# Minibinder variants against a bacterial nucleic acid-binding protein

Target sequence: MIIISDTSPINNLAAINQLELIQKLYGTVIIPEAVYRELTDPDFLVAGAKEVQTFSWIQTRVVQDWTMVEALSNELDIGEAEAIVLALEMKAEQVLIDERRGRMIAARLNLGYTGILGILVEAKSQGLISAVKPLLDDLINKAGFWVAEPLYKSVLQLVDENDFI

Starting minibinder: NKKRRKKLKPIIQKLSEKAISLQQNVWEDPDDKEDKKKFKKYLKLGIKFAKKLVKEDPDSLDILQAFENILEDFLSSQ

This is the structural model for those sequences.
């Protein structure tokens, strides 16, 4: 199973100390060089920077089809463009990507994709976490992850956590 | 019976994940009628398969109710 990740899932999960969920769900995750550079930029201290440099289960790869990266860069930032192209090159099962435009392009190219919310739902489904709500609330409060109220409610209903106590 | 339940649960899980992704898309671009149509479609499919699961496993009533509630809330907001 080959899984490619963009920056946001790594940064956000690291910010709430839950990056290991990716390892538990997928084993090794692969990031393109642009994602590695975004996370390790010395001018900006961001969550996930140490982990991508030190965790053996996060591996960095170089995209080969730079023409396709350039074509996608008109709609996507470079990290998203490299993640999608790398996923196509490696025949990845899915790309971990949160941005709508990135998800839309992955779908158009028949590439599987999952965002942070899907990662949490799958983690509960596999018994890796007992509840989604505490982690989702941590994402909102600690990582600055934004979720519309209807989406927040839908996620909790679908995992059977929508009660008020 | 048990073999059918094990087949239905993964399908329903995939439908839940697709519905979440589509709802996120609908929220990010409320003028996109295609994603709204797909969102309703996957909620209705979730209801259909969850009804089958409840017949095999009545303890699964909560997932059926979740799909029904989400669809009703969406329709009432249009």
């Amino acid at each position: 199973m080959i899984i490619i990740s963009d920056t946001s899932p790594i940064n956000n999960l690291a910010a709430i100390n839950q990056l290991e969920l990716i390892q538990k769900l997928y084993g090794t995750v692969i990031i393109p060089e642009a994602v590695y550079r975004e996370l390790t930029d010395p001018d900006f201290l961001v969550a996930g920077a140490k982990e991508v440099q030190t965790f053996s289960w996060i591996q960095t790869r170089v995209v080969q089809d730079w023409t396709m990266v350039e074509a996608l860069s008109n709609e996507l930032d470079i990290g998203e463009a490299e993640a999608i192209v790398l996923a196509l090159e490696m025949k990845a099962e899915q790309v971990l990507i949160d941005e709508r435009r990135g998800r839309m392009i992955a779908a158009r190219l028949n590439l599987g994709y999952t965002g942070i919310l899907g990662i949490l739902v799958e983690a509960k489904s596999q018994g890796l976490i007992s509840a989604v709500k505490p982690l989702l609330d941590d994402l909102i409060n600690k990582a600055g992850f934004w979720v519309a109220e209807p989406l927040y409610k839908s996620v909790l209903q679908l995992v059977d956590e929508n009660d008020f106590i | 019976n048990k073999k059918r339940r094990k087949k239905l649960k993964p399908i329903i899980q995939k439908l839940s994940e697709k519905a979440i992704s589509l709802q996120q898309n609908v929220w990010e671009d409320p003028d996109d009628k295609e994603d709204k149509k797909k969102f309703k479609k996957y909620l209705k499919l979730g209801i259909k398969f969850a009804k089958k699961l409840v017949k095999e496993d009545p303890d699964s009533l909560d997932i059926l109710q979740a799909f029904e509630n989400i669809l009703e809330d969406f329709l009432s907001s249009q």

All structures and binding effects described here come from computation, and none has been measured.

## Q24→D / D29→Q

The first variant moves a negative charge within the binder, adding one at Q24 in helix 1 and removing one at D29 in the following loop. The starting design has no reliable placement on the target, so neither residue has contacts to report.

The variant is a poorer predicted binder, and the start remains the current lead. Its placement is also uncertain, which leaves the loss unexplained.

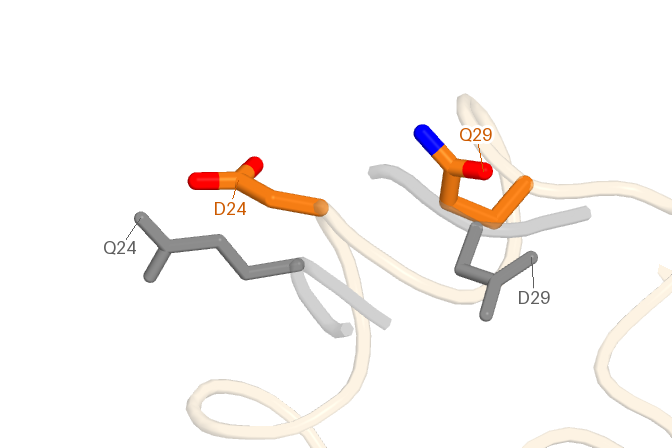
Q24→D / D29→Q with the old binder overlaid on the new pose, old side chains in gray and new in orange; target residues, blue in these close-ups, are too distant to appear here. Here and below, any dashes link polar atoms that lie close in one sampled model; the discussion ignores those that don't recur across predictions.

## F67→E

In binder helix 3, the aromatic F67, with no established target partner, becomes a glutamate. Predicted binding is weaker. The model again settles on no clear arrangement, though a charge would be costly if this position needs to sit in nonpolar surroundings.

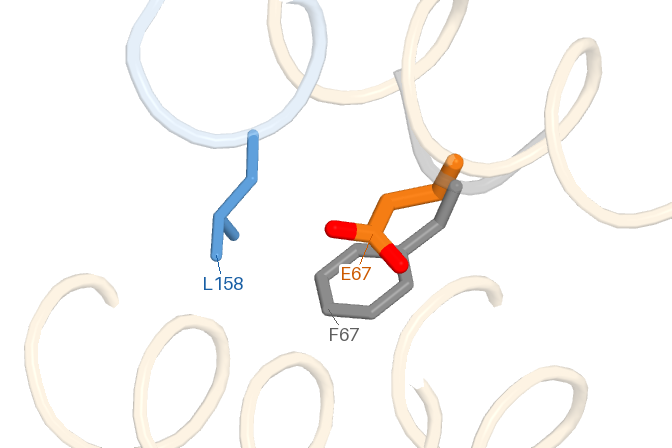
F67→E, shown with target L158.

## N25→E

This mutation replaces the neutral N25 in binder helix 1, whose contacts are likewise unknown, with a longer, acidic side chain. The result is a poorer predicted binder than the start. Without a dependable complex for either design, no contact can account for it.

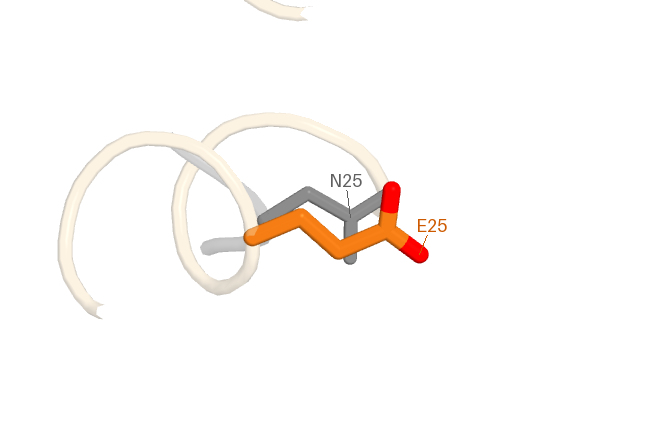
N25→E with the old binder overlaid on the new pose and no target residue near enough to draw.

## P10→R / E17→I

Two positions in binder helix 1 change together: a proline becomes arginine, and a glutamate becomes isoleucine. Neither old residue can be assigned a partner on the target.

Predicted binding is stronger, and the variant becomes the current lead, carrying both mutations forward. The binder now has a well-defined position, with I17 resting against target G118 and V121, while R10 makes no lasting contact. Isoleucine plausibly suits that nonpolar patch better than a charge does, and losing the proline may steady the helix. Either or both could supply the gain.

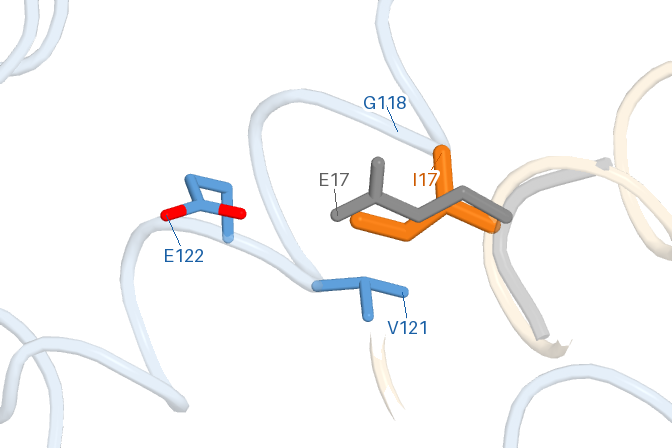
E17→I, shown with target G118, V121 and E122.

## F67→L

In the current lead, binder F67 lies against target L158. Leucine keeps the position hydrophobic but gives up the ring and some volume.

This variant is a poorer predicted binder, and its position on the target becomes uncertain. Since glutamate also fares worse here, the likely preference is for phenylalanine's size and shape as well as its nonpolar character.

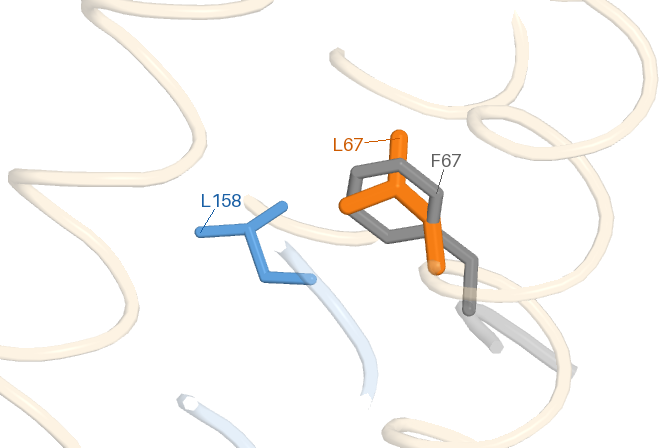
F67→L beside target L158.

## Q24→V / A66→Y

Binder Q24 lies against target R103 and L151, while A66, in binder helix 3, meets target Q157 and L158. The first becomes a short, branched valine and the second a bulky tyrosine.

Predicted binding is much weaker, and no trustworthy complex emerges. Valine may lack glutamine's reach, and tyrosine may crowd a close approach, but the pair does not separate these effects.

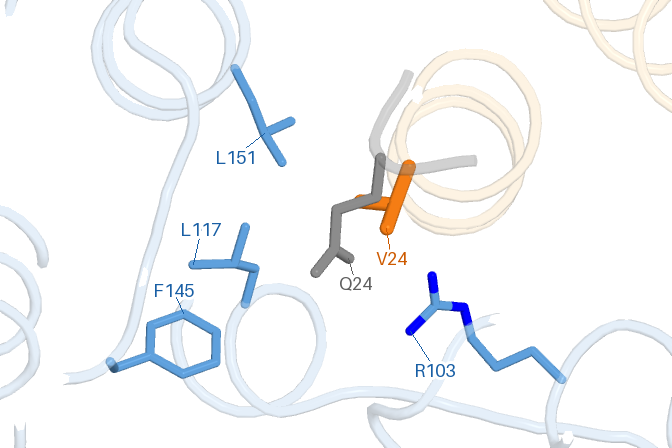
Q24→V among target R103, L117, F145 and L151.

## N25→Y / I70→K

Binder N25 touches target R100 and hydrogen-bonds to target R103. In binder helix 3, I70 sits against target S154 and L158. They become tyrosine and lysine, respectively.

The variant is a far poorer predicted binder and cannot be placed reliably. Disrupting a compact hydrogen bond and putting a charge beside a leucine are both plausible costs, and their shares are unknown.

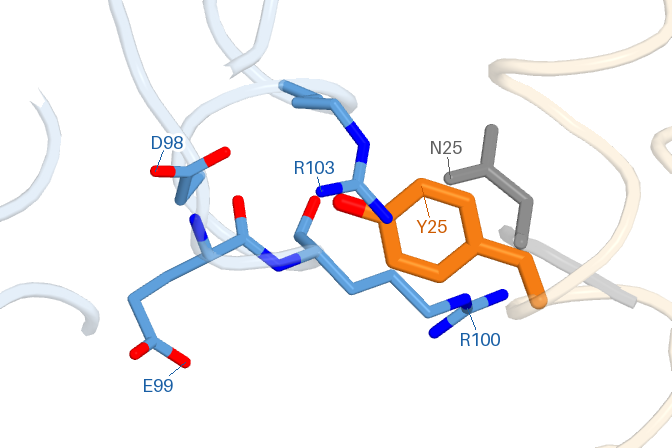
N25→Y overlaid on the earlier design's pose, with target D98, E99, R100 and R103.

## S16→W

The small S16 in binder helix 1 also contacts target L158. Here it becomes tryptophan, the largest side chain.

Predicted binding weakens sharply, and the model loses its clear picture of the complex. Although a ring can pack well with leucine, there is probably too little room for one where serine already reaches the target.

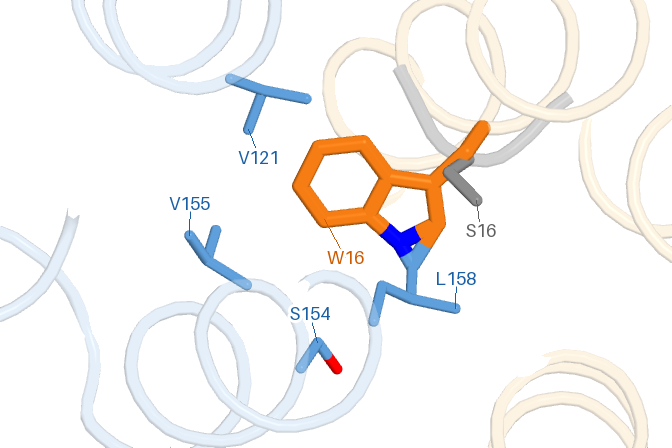
S16→W with target V121, S154, V155 and L158.

## I70→V

Binder I70, the neighbor of target S154 and L158, is shortened by a single carbon while staying branched and nonpolar.

That makes a poorer predicted binder, with no dependable contacts to inspect. Isoleucine's extra length may be needed to fill the space against the target helix.

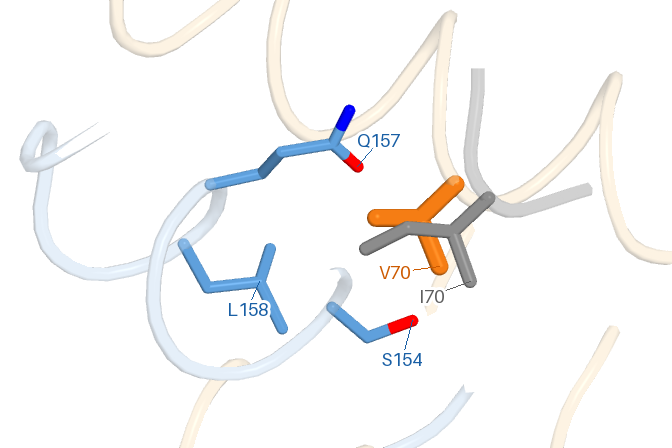
I70→V alongside target S154, Q157 and L158.

## A66→Y / F67→W

Adjacent residues in binder helix 3 both grow. In the current lead, both touch target L158, and A66 also reaches target Q157.

Predicted binding is weaker and the placement is unresolved, possibly through crowding. The drop is smaller than with Q24→V / A66→Y, which hints that Q24→V carries a cost of its own, although the effect of A66→Y alone is unknown.

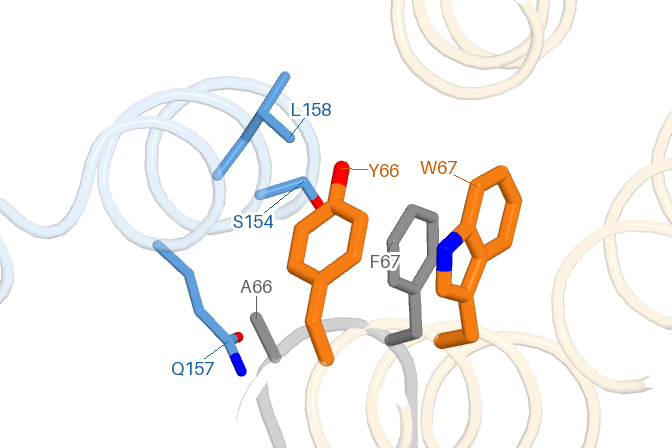
A66→Y / F67→W with target S154, Q157 and L158.

## D35→N / N69→D

D35 in binder helix 2 forms a salt bridge with target R100, and N69 in binder helix 3 hydrogen-bonds to target Q157. The variant swaps their side chains, preserving the net charge.

Predicted binding is essentially unchanged, and the current lead stays. Binder N35 has no consistent partner, and D69 only grazes target Q157. The original interactions may contribute little, as is common for polar contacts that compete with water.

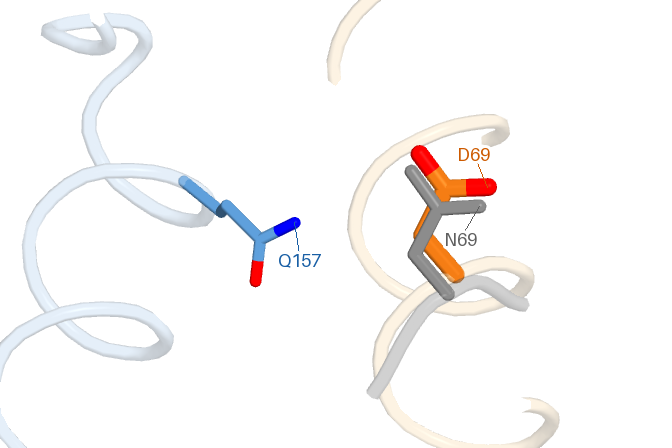
N69→D next to target Q157.

## S16→Y

Binder S16, which sits against target L158, now becomes tyrosine, keeping a hydroxyl but carrying it on an aromatic ring.

The variant is a much poorer predicted binder, without a settled position on the target. Tyrosine and tryptophan point toward the same inference: this spot is too tight for a large side chain.

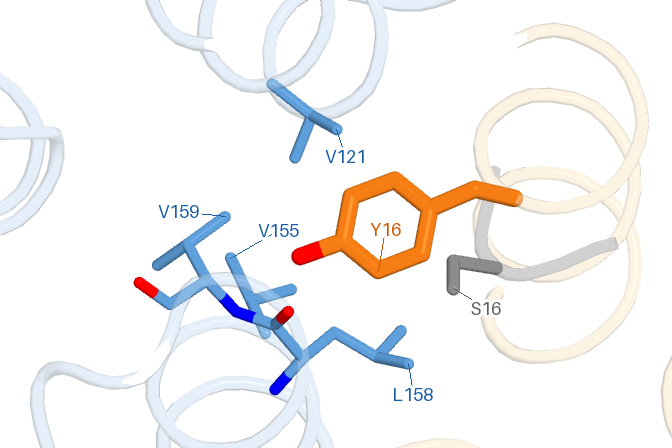
S16→Y with target V121, V155, L158 and V159.

## I20→S / E28→G

Both mutations shrink residues in binder helix 1. I20 nestles among target L117, V155 and L158, while binder E28 lies along target R100 and forms a salt bridge with target R103.

Predicted binding is far weaker, and the complex is no longer well defined. The pair removes hydrophobic bulk and a complementary charge, and glycine tends to loosen helices. Any of these could contribute.

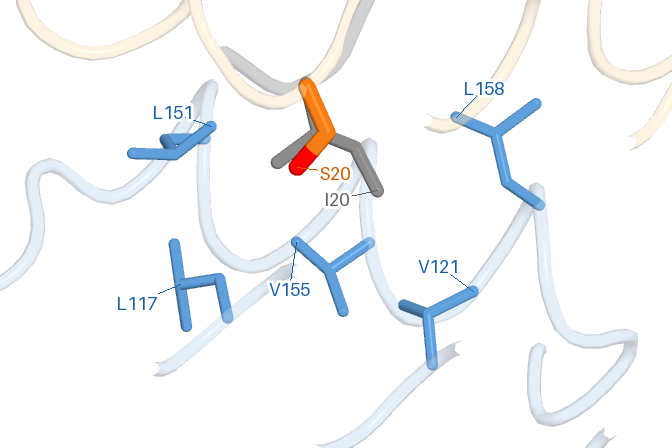
I20→S overlaid on the earlier design's pose, with target L117, V121, L151, V155 and L158.

## W27→L

Near the end of binder helix 1, W27 rests against target W146 and A148. Leucine offers a smaller side chain that is still hydrophobic.

The variant is a much better predicted binder and becomes the current lead, adding W27→L to P10→R / E17→I. Binder L27 takes different partners, target P150 and L151. It probably fits against that target helix more comfortably than the broad tryptophan ring can, which may help the rest of the binder seat itself.

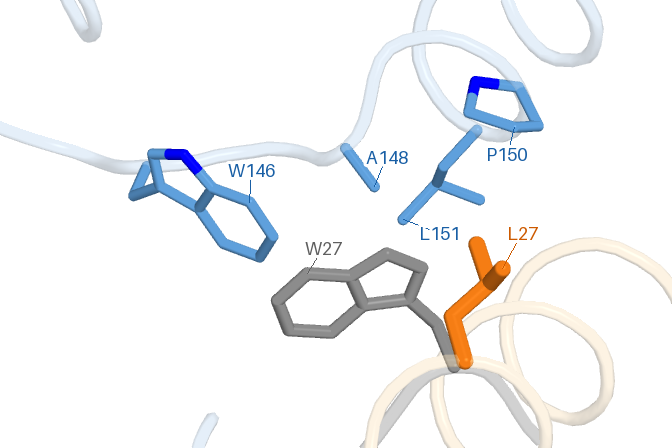
W27→L with target W146, A148, P150 and L151.

## L27→R / E28→D

Binder L27, against target P150 and L151, becomes arginine. Binder E28, which touches target R100 and pairs with target R103, keeps its charge but loses a carbon.

Predicted binding falls steeply, leaving no reliable arrangement to examine. Arginine would bring positive charge to a nonpolar patch near the target's own arginines, and aspartate may be too short for the salt bridge. Neither mutation can be singled out.

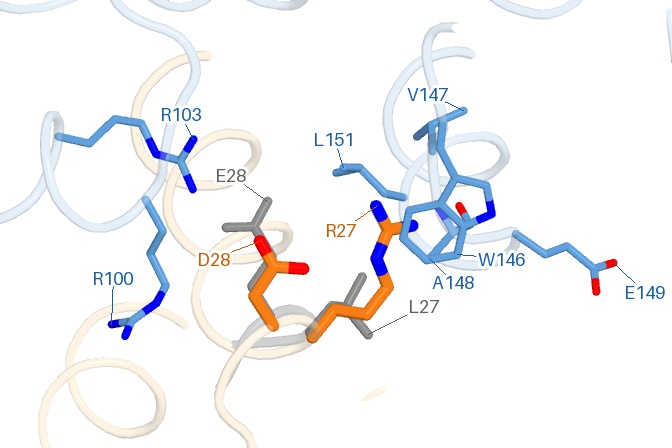
L27→R / E28→D overlaid on the earlier design's pose, with target residues including R100, R103, W146 and L151.

## Q13→N

Q13 in binder helix 1 hydrogen-bonds to target E122 and leans against target S125. Asparagine presents the same amide on a shorter arm.

Predicted binding is stronger, so Q13→N joins the current lead. Binder N13 keeps the hydrogen bond to target E122 and gives up the contact with target S125. The contacts alone do not explain the gain, though a shorter side chain may sacrifice less flexibility to make the same bond.

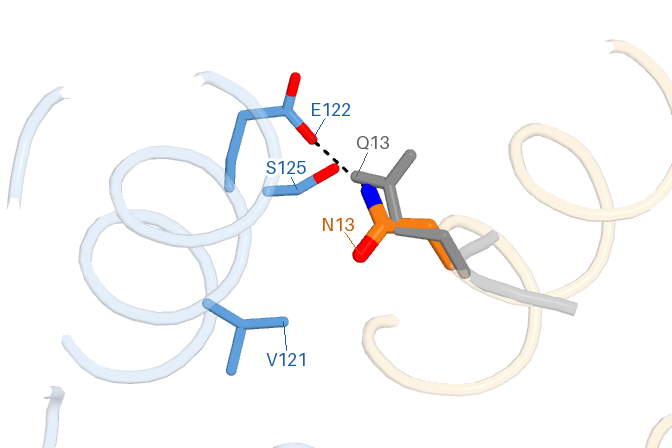
Q13→N near target V121, E122 and S125.

## Q24→Y / A66→T

Binder Q24, against target R103 and L151, becomes tyrosine. Binder A66, against target Q157 and L158, becomes threonine.

This is a far poorer predicted binder, and neither mutation is kept. Both new residues retain the old partners, but contacts shift elsewhere. Binder I70 now reaches target Q157 and binder D73 forms a salt bridge with target K153, while binder I63 leaves target L158 and binder N69 loses its hydrogen bond to target Q157. The added bulk may nudge helix 3 into a less favorable position, although the contacts do not clearly explain so large a loss.

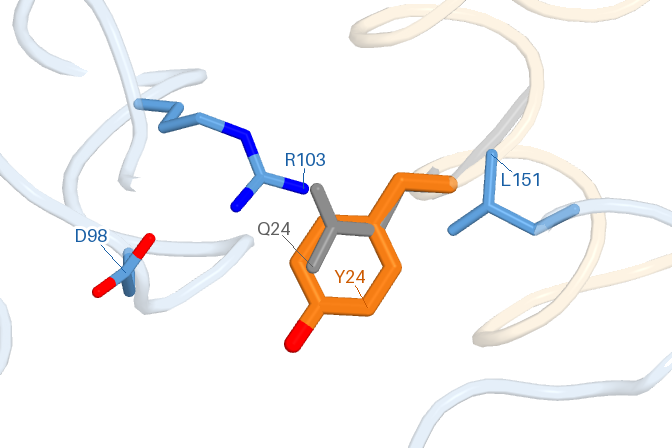
Q24→Y with target D98, R103 and L151.

## P10→R / Q13→N / E17→I / W27→L

The best design overall carries these four mutations, all in helix 1. It is a far better predicted binder than the start, and its interface is modelled with confidence.

Final sequence: NKKRRKKLKRIINKLSIKAISLQQNVLEDPDDKEDKKKFKKYLKLGIKFAKKLVKEDPDSLDILQAFENILEDFLSSQ

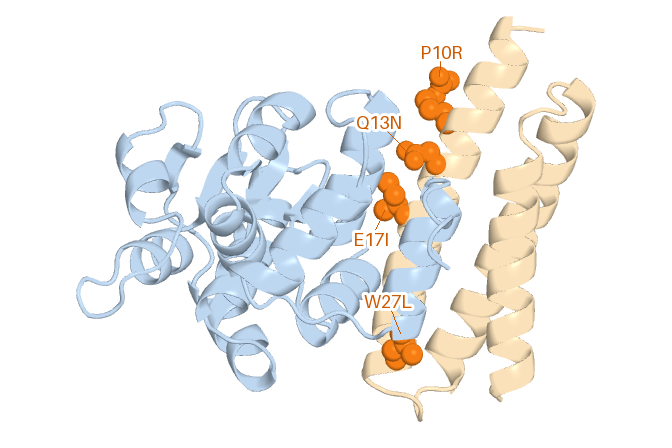
The final complex, with the target in pale blue, the binder in pale orange and side chains that differ from the start as orange spheres.

## What this target wants from a binder

The predictions favor medium-sized hydrophobic side chains along binder helix 1: I17 against target G118, V121 and E122, I20 against target L117, V155 and L158, and L27 against target P150 and L151. The evidence is cleanest for L27, since the other two change only in pairs.

Target L158 is a hub, also surrounded by binder S16, I63, A66, F67 and I70. Single mutations favor a small residue at binder position 16, phenylalanine at 67 and isoleucine over valine at 70. Paired mutations suggest keeping 66 small too.

Polar residues complete the modelled interface. Binder N13 is preferred over glutamine for hydrogen bonding to target E122. Binder Q24, N25 and E28 engage target R103, and every variant that alters them has weaker predicted binding. Binder D29, D32 and D35 offer negative charge to target R100, although the D35 salt bridge appears dispensable.

The predictions argue against large rings at binder position 16, tryptophan at 27, glutamate at 25 or 67, and trimming F67 or I70. Less directly, they disfavor shrinking I20 or placing positive charge at 27 or 70.